The target is NrdH-redoxin from Bacillota.

Target sequence: MAHKVEVYVQPGCADCRQAEEFLRELGIPFESYDVTADPEAYDRLVNRYESRVTATVVIDGQVFRGFGRNREAIARALQD

Starting nanobody, numbered sequentially rather than by an antibody scheme: QVQLVESGGGLVQAGGSLRLSCAASGSISSYVDPGWYRQAPGKQRELVAAITRGGSPNYADSVKGRFTISRDNAKNTVYLQMNSLKPGDTAVYYCNLKGSVRFLLSQYWGQGTQVTVSS

All structures and outcomes here are computed predictions, not measurements.

Problem: Is the D33S+L104E variant predicted to bind worse than the reference, the best design so far (initially the starting nanobody)?

Solution: No, it is predicted to bind better and becomes the reference. In CDR1, position 33 trades a faint contact with target T36 for one with P39, while binder V32 settles against T36. In CDR3, E104 only grazes target R52, where leucine packed. Charge complementarity may help, but neither change is tested alone.

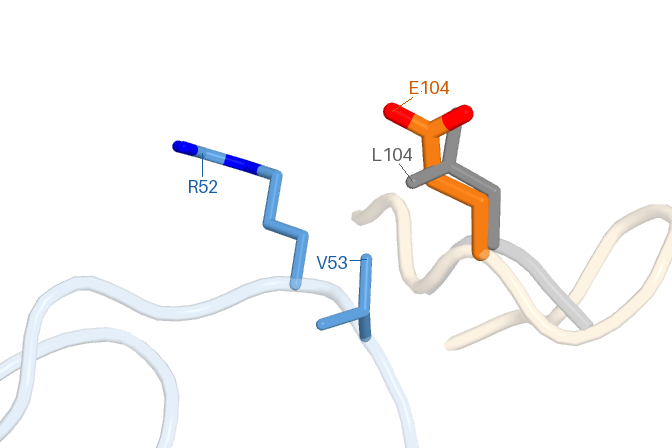
L104E beside target R52 and V53, with the old side chain gray, the new one orange and target residues blue. Throughout, dashed lines are the polar contacts of just the one model drawn; only those that persist from model to model count as bonds in the text.

Problem: With K98A, is predicted binding tightened or loosened?

Solution: Greatly tightened in the model, and the change is kept. In CDR3, alanine gives up lysine's salt bridge to target D43 and contact with P39 but still meets Y42. Binder V32, S33 and Y37 gain contacts with target Y42, P39 and N47, respectively, suggesting that the long lysine obstructs a closer fit.

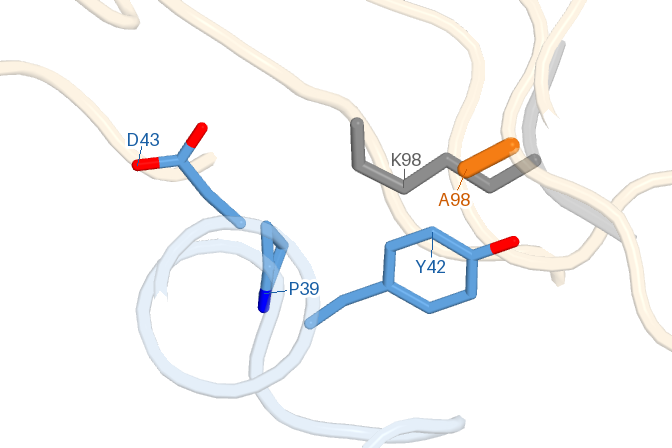
K98A with target P39, Y42 and D43.

Problem: How does R102D+Q107R alter the modelled interaction?

Solution: It is greatly diminished, and the binder cannot be reliably placed. In the reference CDR3, R102 has no stable contact, whereas Q107 lies against target Y42 and V46 and hydrogen-bonds to N47. Arginine may fit poorly there, though the charge reversal at 102 could also matter.

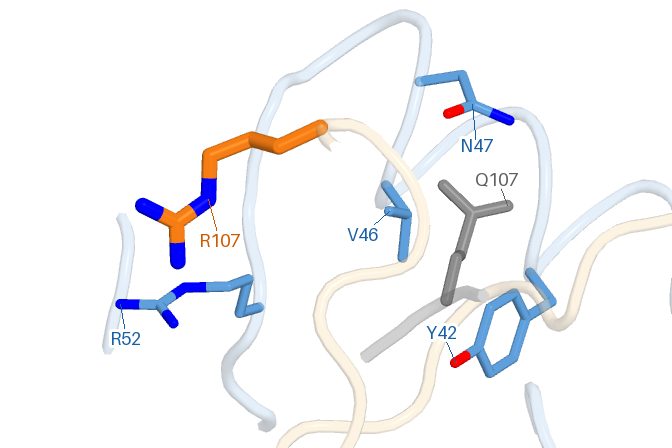
Q107R overlaid on the reference pose, near target Y42, V46, N47 and R52.

Problem: Does A50S+F103V+Q107N outperform the reference in predicted binding?

Solution: No, it underperforms badly, with no dependable binding arrangement. In the reference, binder A50 meets target P39, F103 covers target Q10, G12 and C13, and Q107 contacts target Y42, V46 and N47. Added polarity at 50 and shorter side chains at the other two plausibly erode this packing.

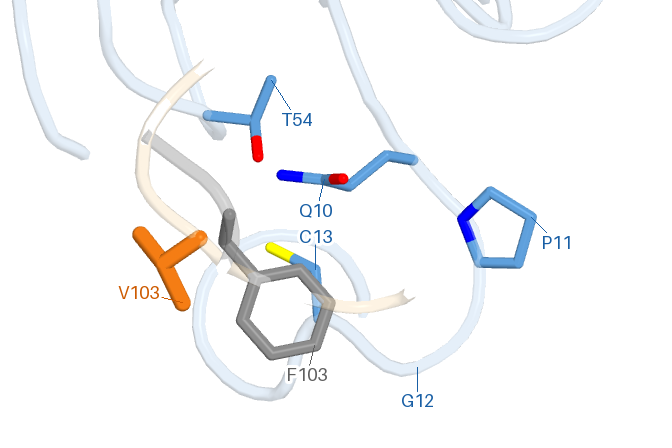
F103V with target Q10, G12 and C13.

Problem: Is S33T+T52D+L105Y expected to bind less well than the reference?

Solution: Yes, far less well, and its modelled placement is uncertain. Binder S33 and T52 originally rest on target P39, while L105 nestles among target V35, Y42, V46 and R52. A charge beside proline, or a bulky tyrosine in that largely hydrophobic pocket, could be responsible.

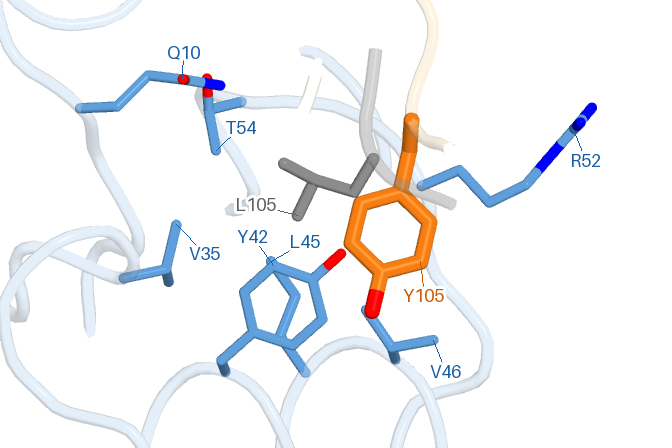
L105Y overlaid on the reference pose, among target V35, Y42, V46 and R52.

Problem: Which is predicted to bind more tightly, G99R+F103Y+S106L or the reference?

Solution: The reference, by far. Binder Y103 adds hydrogen bonds to the backbone of target G12 and T54, but positions 99 and 106 lose their backbone bonds to target Y42. Binder L105 also loses target V35 and V46, suggesting that CDR3 is partly unseated.

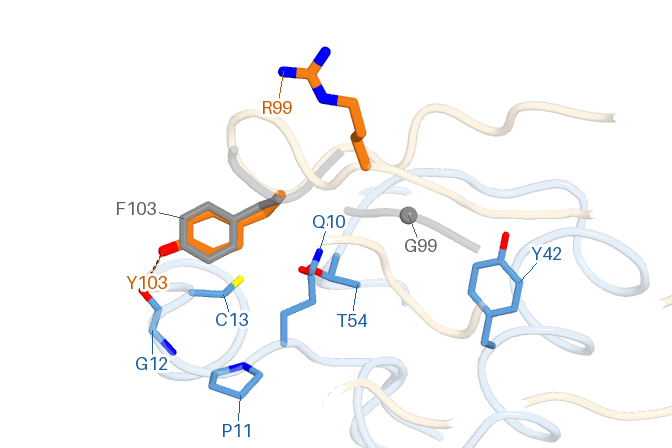
F103Y and G99R with target Q10, G12, Y42 and T54.

Problem: Is P34V+V101R+S106Y predicted to be worse at binding than the reference?

Solution: No, it is predicted to be better, and all three changes carry forward. Binder positions 34 and 101 make no lasting target contact before or after, and Y106 keeps serine's backbone hydrogen bond to target Y42. Binder S33 loosens from target P39, and Q107 loses its bond to target N47. The contacts do not explain the gain.

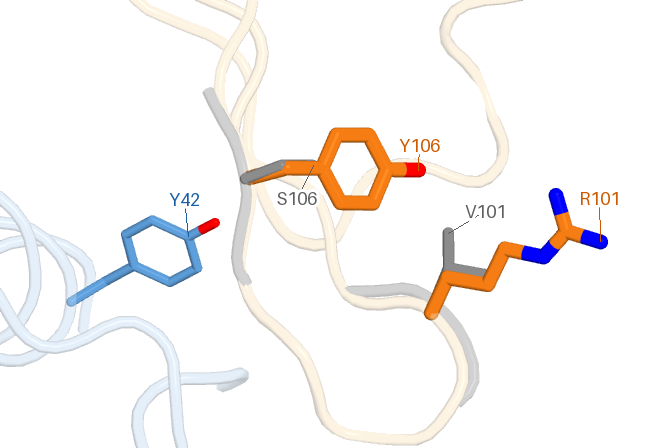
S106Y and V101R with target Y42.

Problem: With V32L+F103Y+Q107F, does modelled binding tighten or loosen?

Solution: It loosens sharply in the prediction. Binder L32 still meets target T36 and Y42, Y103 adds a hydrogen bond to target G12, and F107 trades target Y42 for R52. The larger side chains may fit less comfortably, but no single cause stands out.

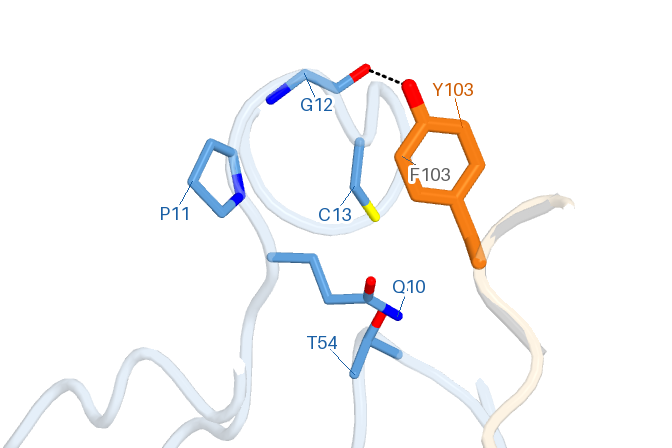
F103Y beside target Q10, G12 and C13.

Problem: What does Y59H+F103P+Y106G do to the predicted interaction?

Solution: It is greatly diminished, and no trustworthy pose emerges. Binder Y59 only brushes target E40, but the backbones of F103 and Y106 hydrogen-bond to target Q10 and Y42, respectively. Proline lacks an amide hydrogen and glycine adds flexibility, so either could unsettle CDR3.

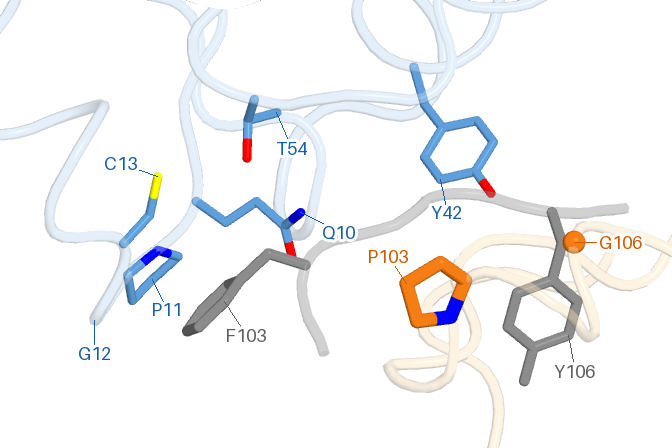
F103P and Y106G overlaid on the reference pose, with target Q10, G12, C13 and Y42.

Problem: Is V32I+N58D+S100I expected to outperform the reference in binding?

Solution: No, it falls far short. Binder I32 keeps valine's contacts. In CDR2, N58 rests against target P39 and E40, whereas aspartate brings a probably repulsive charge near target D38 and E40. Binder I100 touches target Q10 without serine's hydrogen bond, and F103 loses its own bond to Q10.

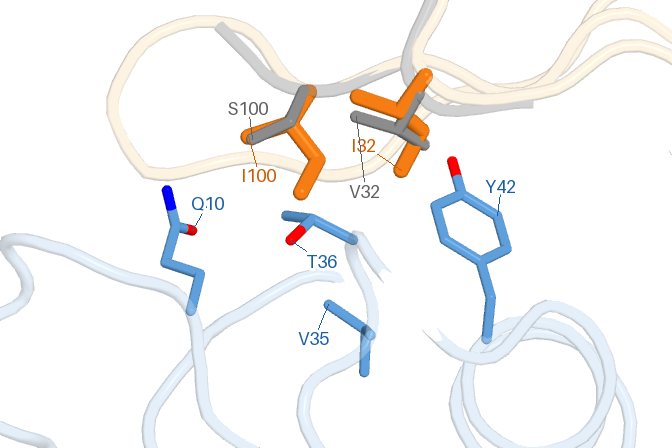
V32I and S100I with target Q10, V35, T36 and Y42.

Problem: Does S100G bind less well than the reference in the prediction?

Solution: Yes, far less well. Removing the hydroxyl removes its hydrogen bond to target Q10, and the backbone of binder F103 switches from Q10 to target T54. This isolated change suggests that serine holds the loop in register.

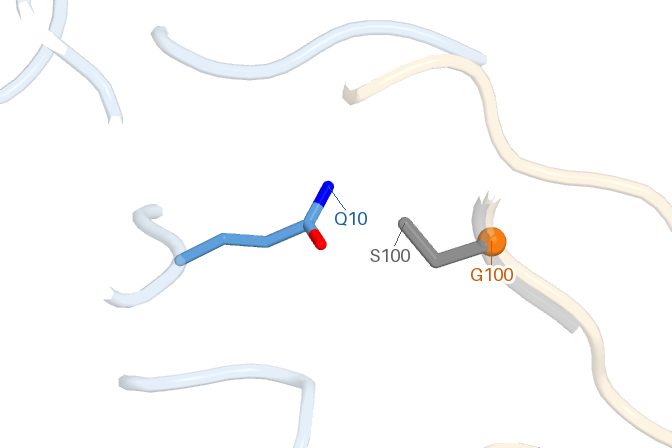
S100G beside target Q10.

Problem: Which has the tighter predicted binding, G99F or the reference?

Solution: The reference does. Binder position 99 keeps its backbone hydrogen bond to target Y42, and the ring adds no contact. The contacts leave the decline unexplained, though glycine may allow a backbone shape that phenylalanine resists.

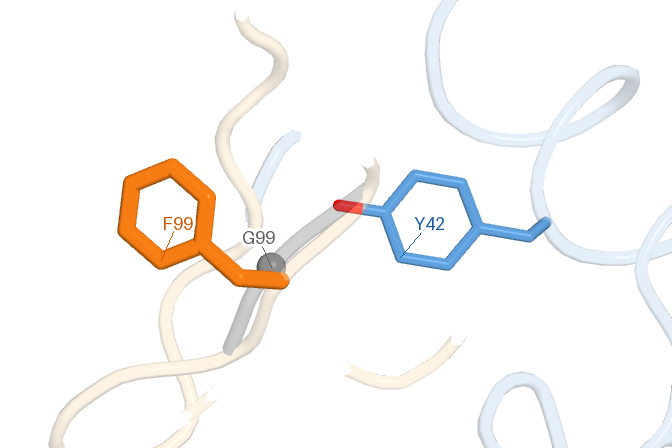
G99F beside target Y42.

Problem: Is L105I predicted to be a worse binder than the reference?

Solution: Yes, much worse. Isoleucine keeps target Y42, V46 and R52 but exchanges V35 for L45. Binder F103 lets go of target Q10, and framework Y37 loses its bond to target N47. Branching nearer the backbone apparently shifts the fit well beyond this pocket.

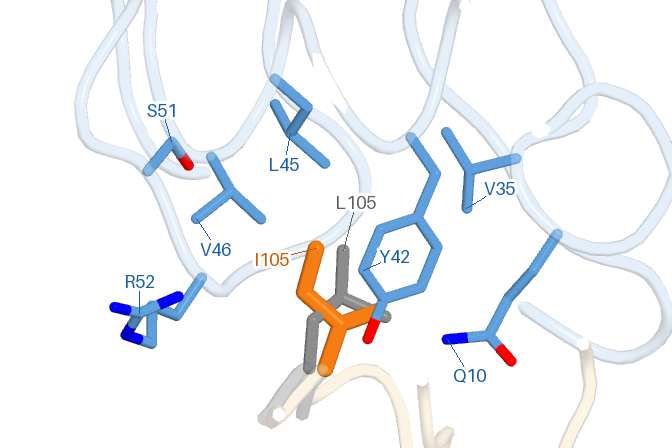
L105I among target V35, Y42, L45, V46 and R52.

Problem: With G99D+S100V+F103W, is computed binding tightened or loosened?

Solution: Greatly loosened, by the look of the model. Binder D99 retains the backbone bond to target Y42, but V100 and W103 both lose hydrogen bonds to target Q10, with W103 bonding to target T54 instead. The resemblance to S100G suggests that the missing hydroxyl contributes.

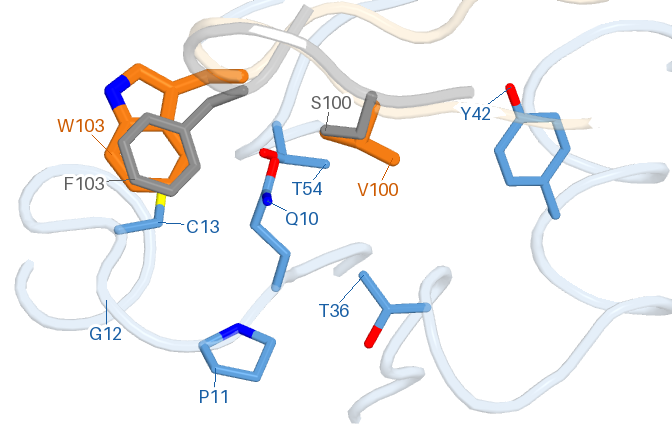
F103W and S100V with target Q10, G12, C13 and T54.

Problem: How does V32W alter the predicted interaction?

Solution: It is strongly diminished. Tryptophan meets target T36 and Y42 as valine does, yet binder S100 and F103 lose their hydrogen bonds to target Q10. The large CDR1 ring probably displaces CDR3.

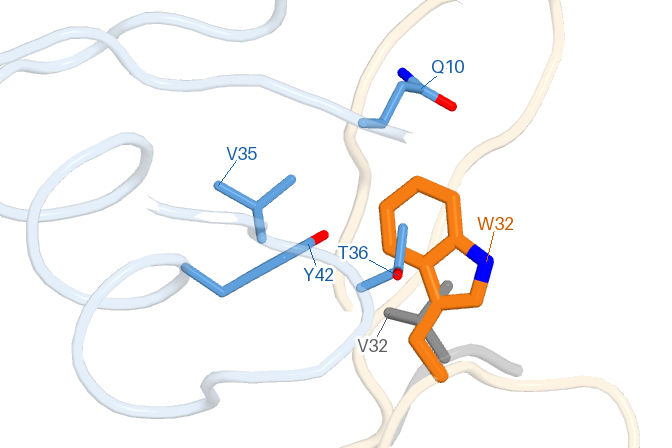
V32W with target Q10, V35, T36 and Y42.

Problem: Does V32S+S33K+G99N outperform the reference in modelled binding?

Solution: No, it does far worse, and its position on the target is unresolved. Serine may sacrifice binder V32's packing against target T36 and Y42. Lysine adds bulk and charge where S33 skims target P39, and asparagine may strain the backbone that bonds to Y42. Their effects cannot be separated.

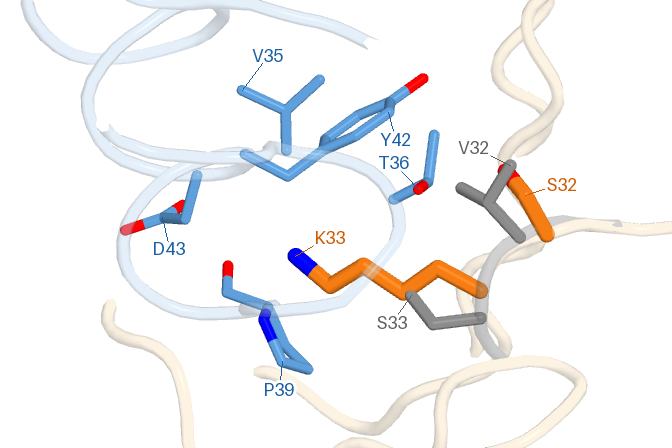
V32S and S33K overlaid on the reference pose, near target T36, P39 and Y42.

Problem: Is Y59T expected to bind less well than the reference?

Solution: No, about as well, and the reference stays. This CDR2 tyrosine has only a glancing contact with target E40, so losing it seems to cost little.

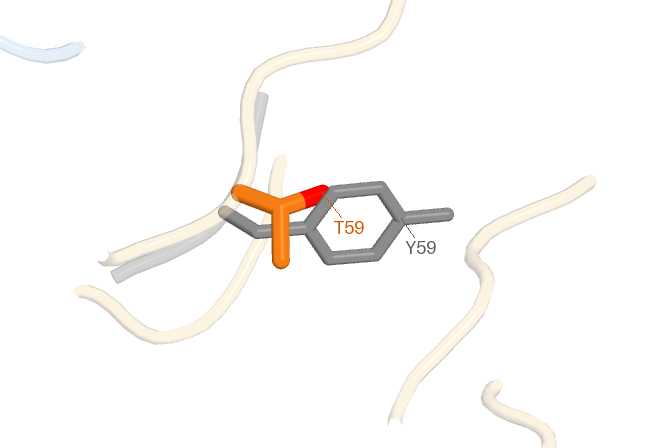
Y59T, with no target residue near enough to draw.

Problem: Which binds more tightly in the model, Y59F+F103M+Y106K or the reference?

Solution: The reference, by a wide margin. Binder F59 and K106 preserve the earlier contacts, and Q107 regains its bond to target N47. Binder M103 keeps target Q10 and C13 but loses G12. A flat ring may cover that loop better, although this trial does not isolate the effect.

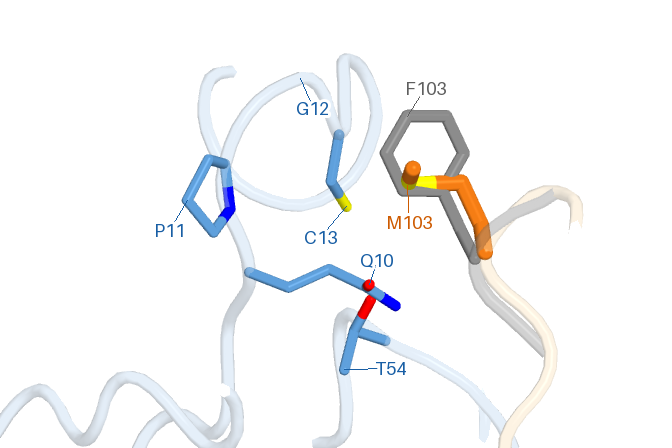
F103M beside target Q10, G12 and C13.

The best design carries D33S+P34V+K98A+V101R+L104E+S106Y and is predicted to bind far better than the start, with a confidently modelled interface.

Final sequence: QVQLVESGGGLVQAGGSLRLSCAASGSISSYVSVGWYRQAPGKQRELVAAITRGGSPNYADSVKGRFTISRDNAKNTVYLQMNSLKPGDTAVYYCNLAGSRRFELYQYWGQGTQVTVSS

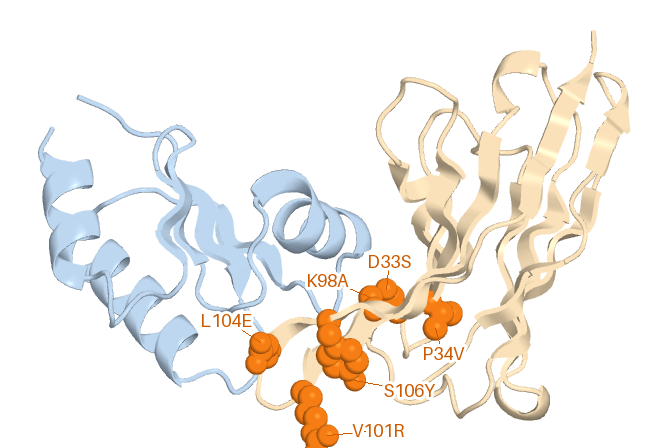
The final complex, with the target pale blue, the binder pale orange and side chains that differ from the start as orange spheres.

The predictions favor a binder that fits closely around target Y42 while holding target Q10. Around Y42, that means compact V32, small A98, glycine at 99, backbone hydrogen bonds from 99 and 106, and packing from Q107. Leucine is preferred at 105, where it reaches target V35 and V46 and pairs with the backbone of R52. Target Q10 calls for the hydroxyl of binder S100 and the backbone of F103, whose ring covers target G12 and C13. Every variant replacing F103 fares much worse, though always alongside other changes.

Binder L47, A50, T52 and N58 supply uncharged packing around target P39, while binder Y37 hydrogen-bonds to target D43 and N47. The predictions disfavor bulk at 32, 98 or 99, isoleucine at 105, loss of the hydroxyl at 100 and, more tentatively, negative charge near target D38 and E40. Neither a salt bridge nor an extra hydrogen bond appears worth disturbing this fit.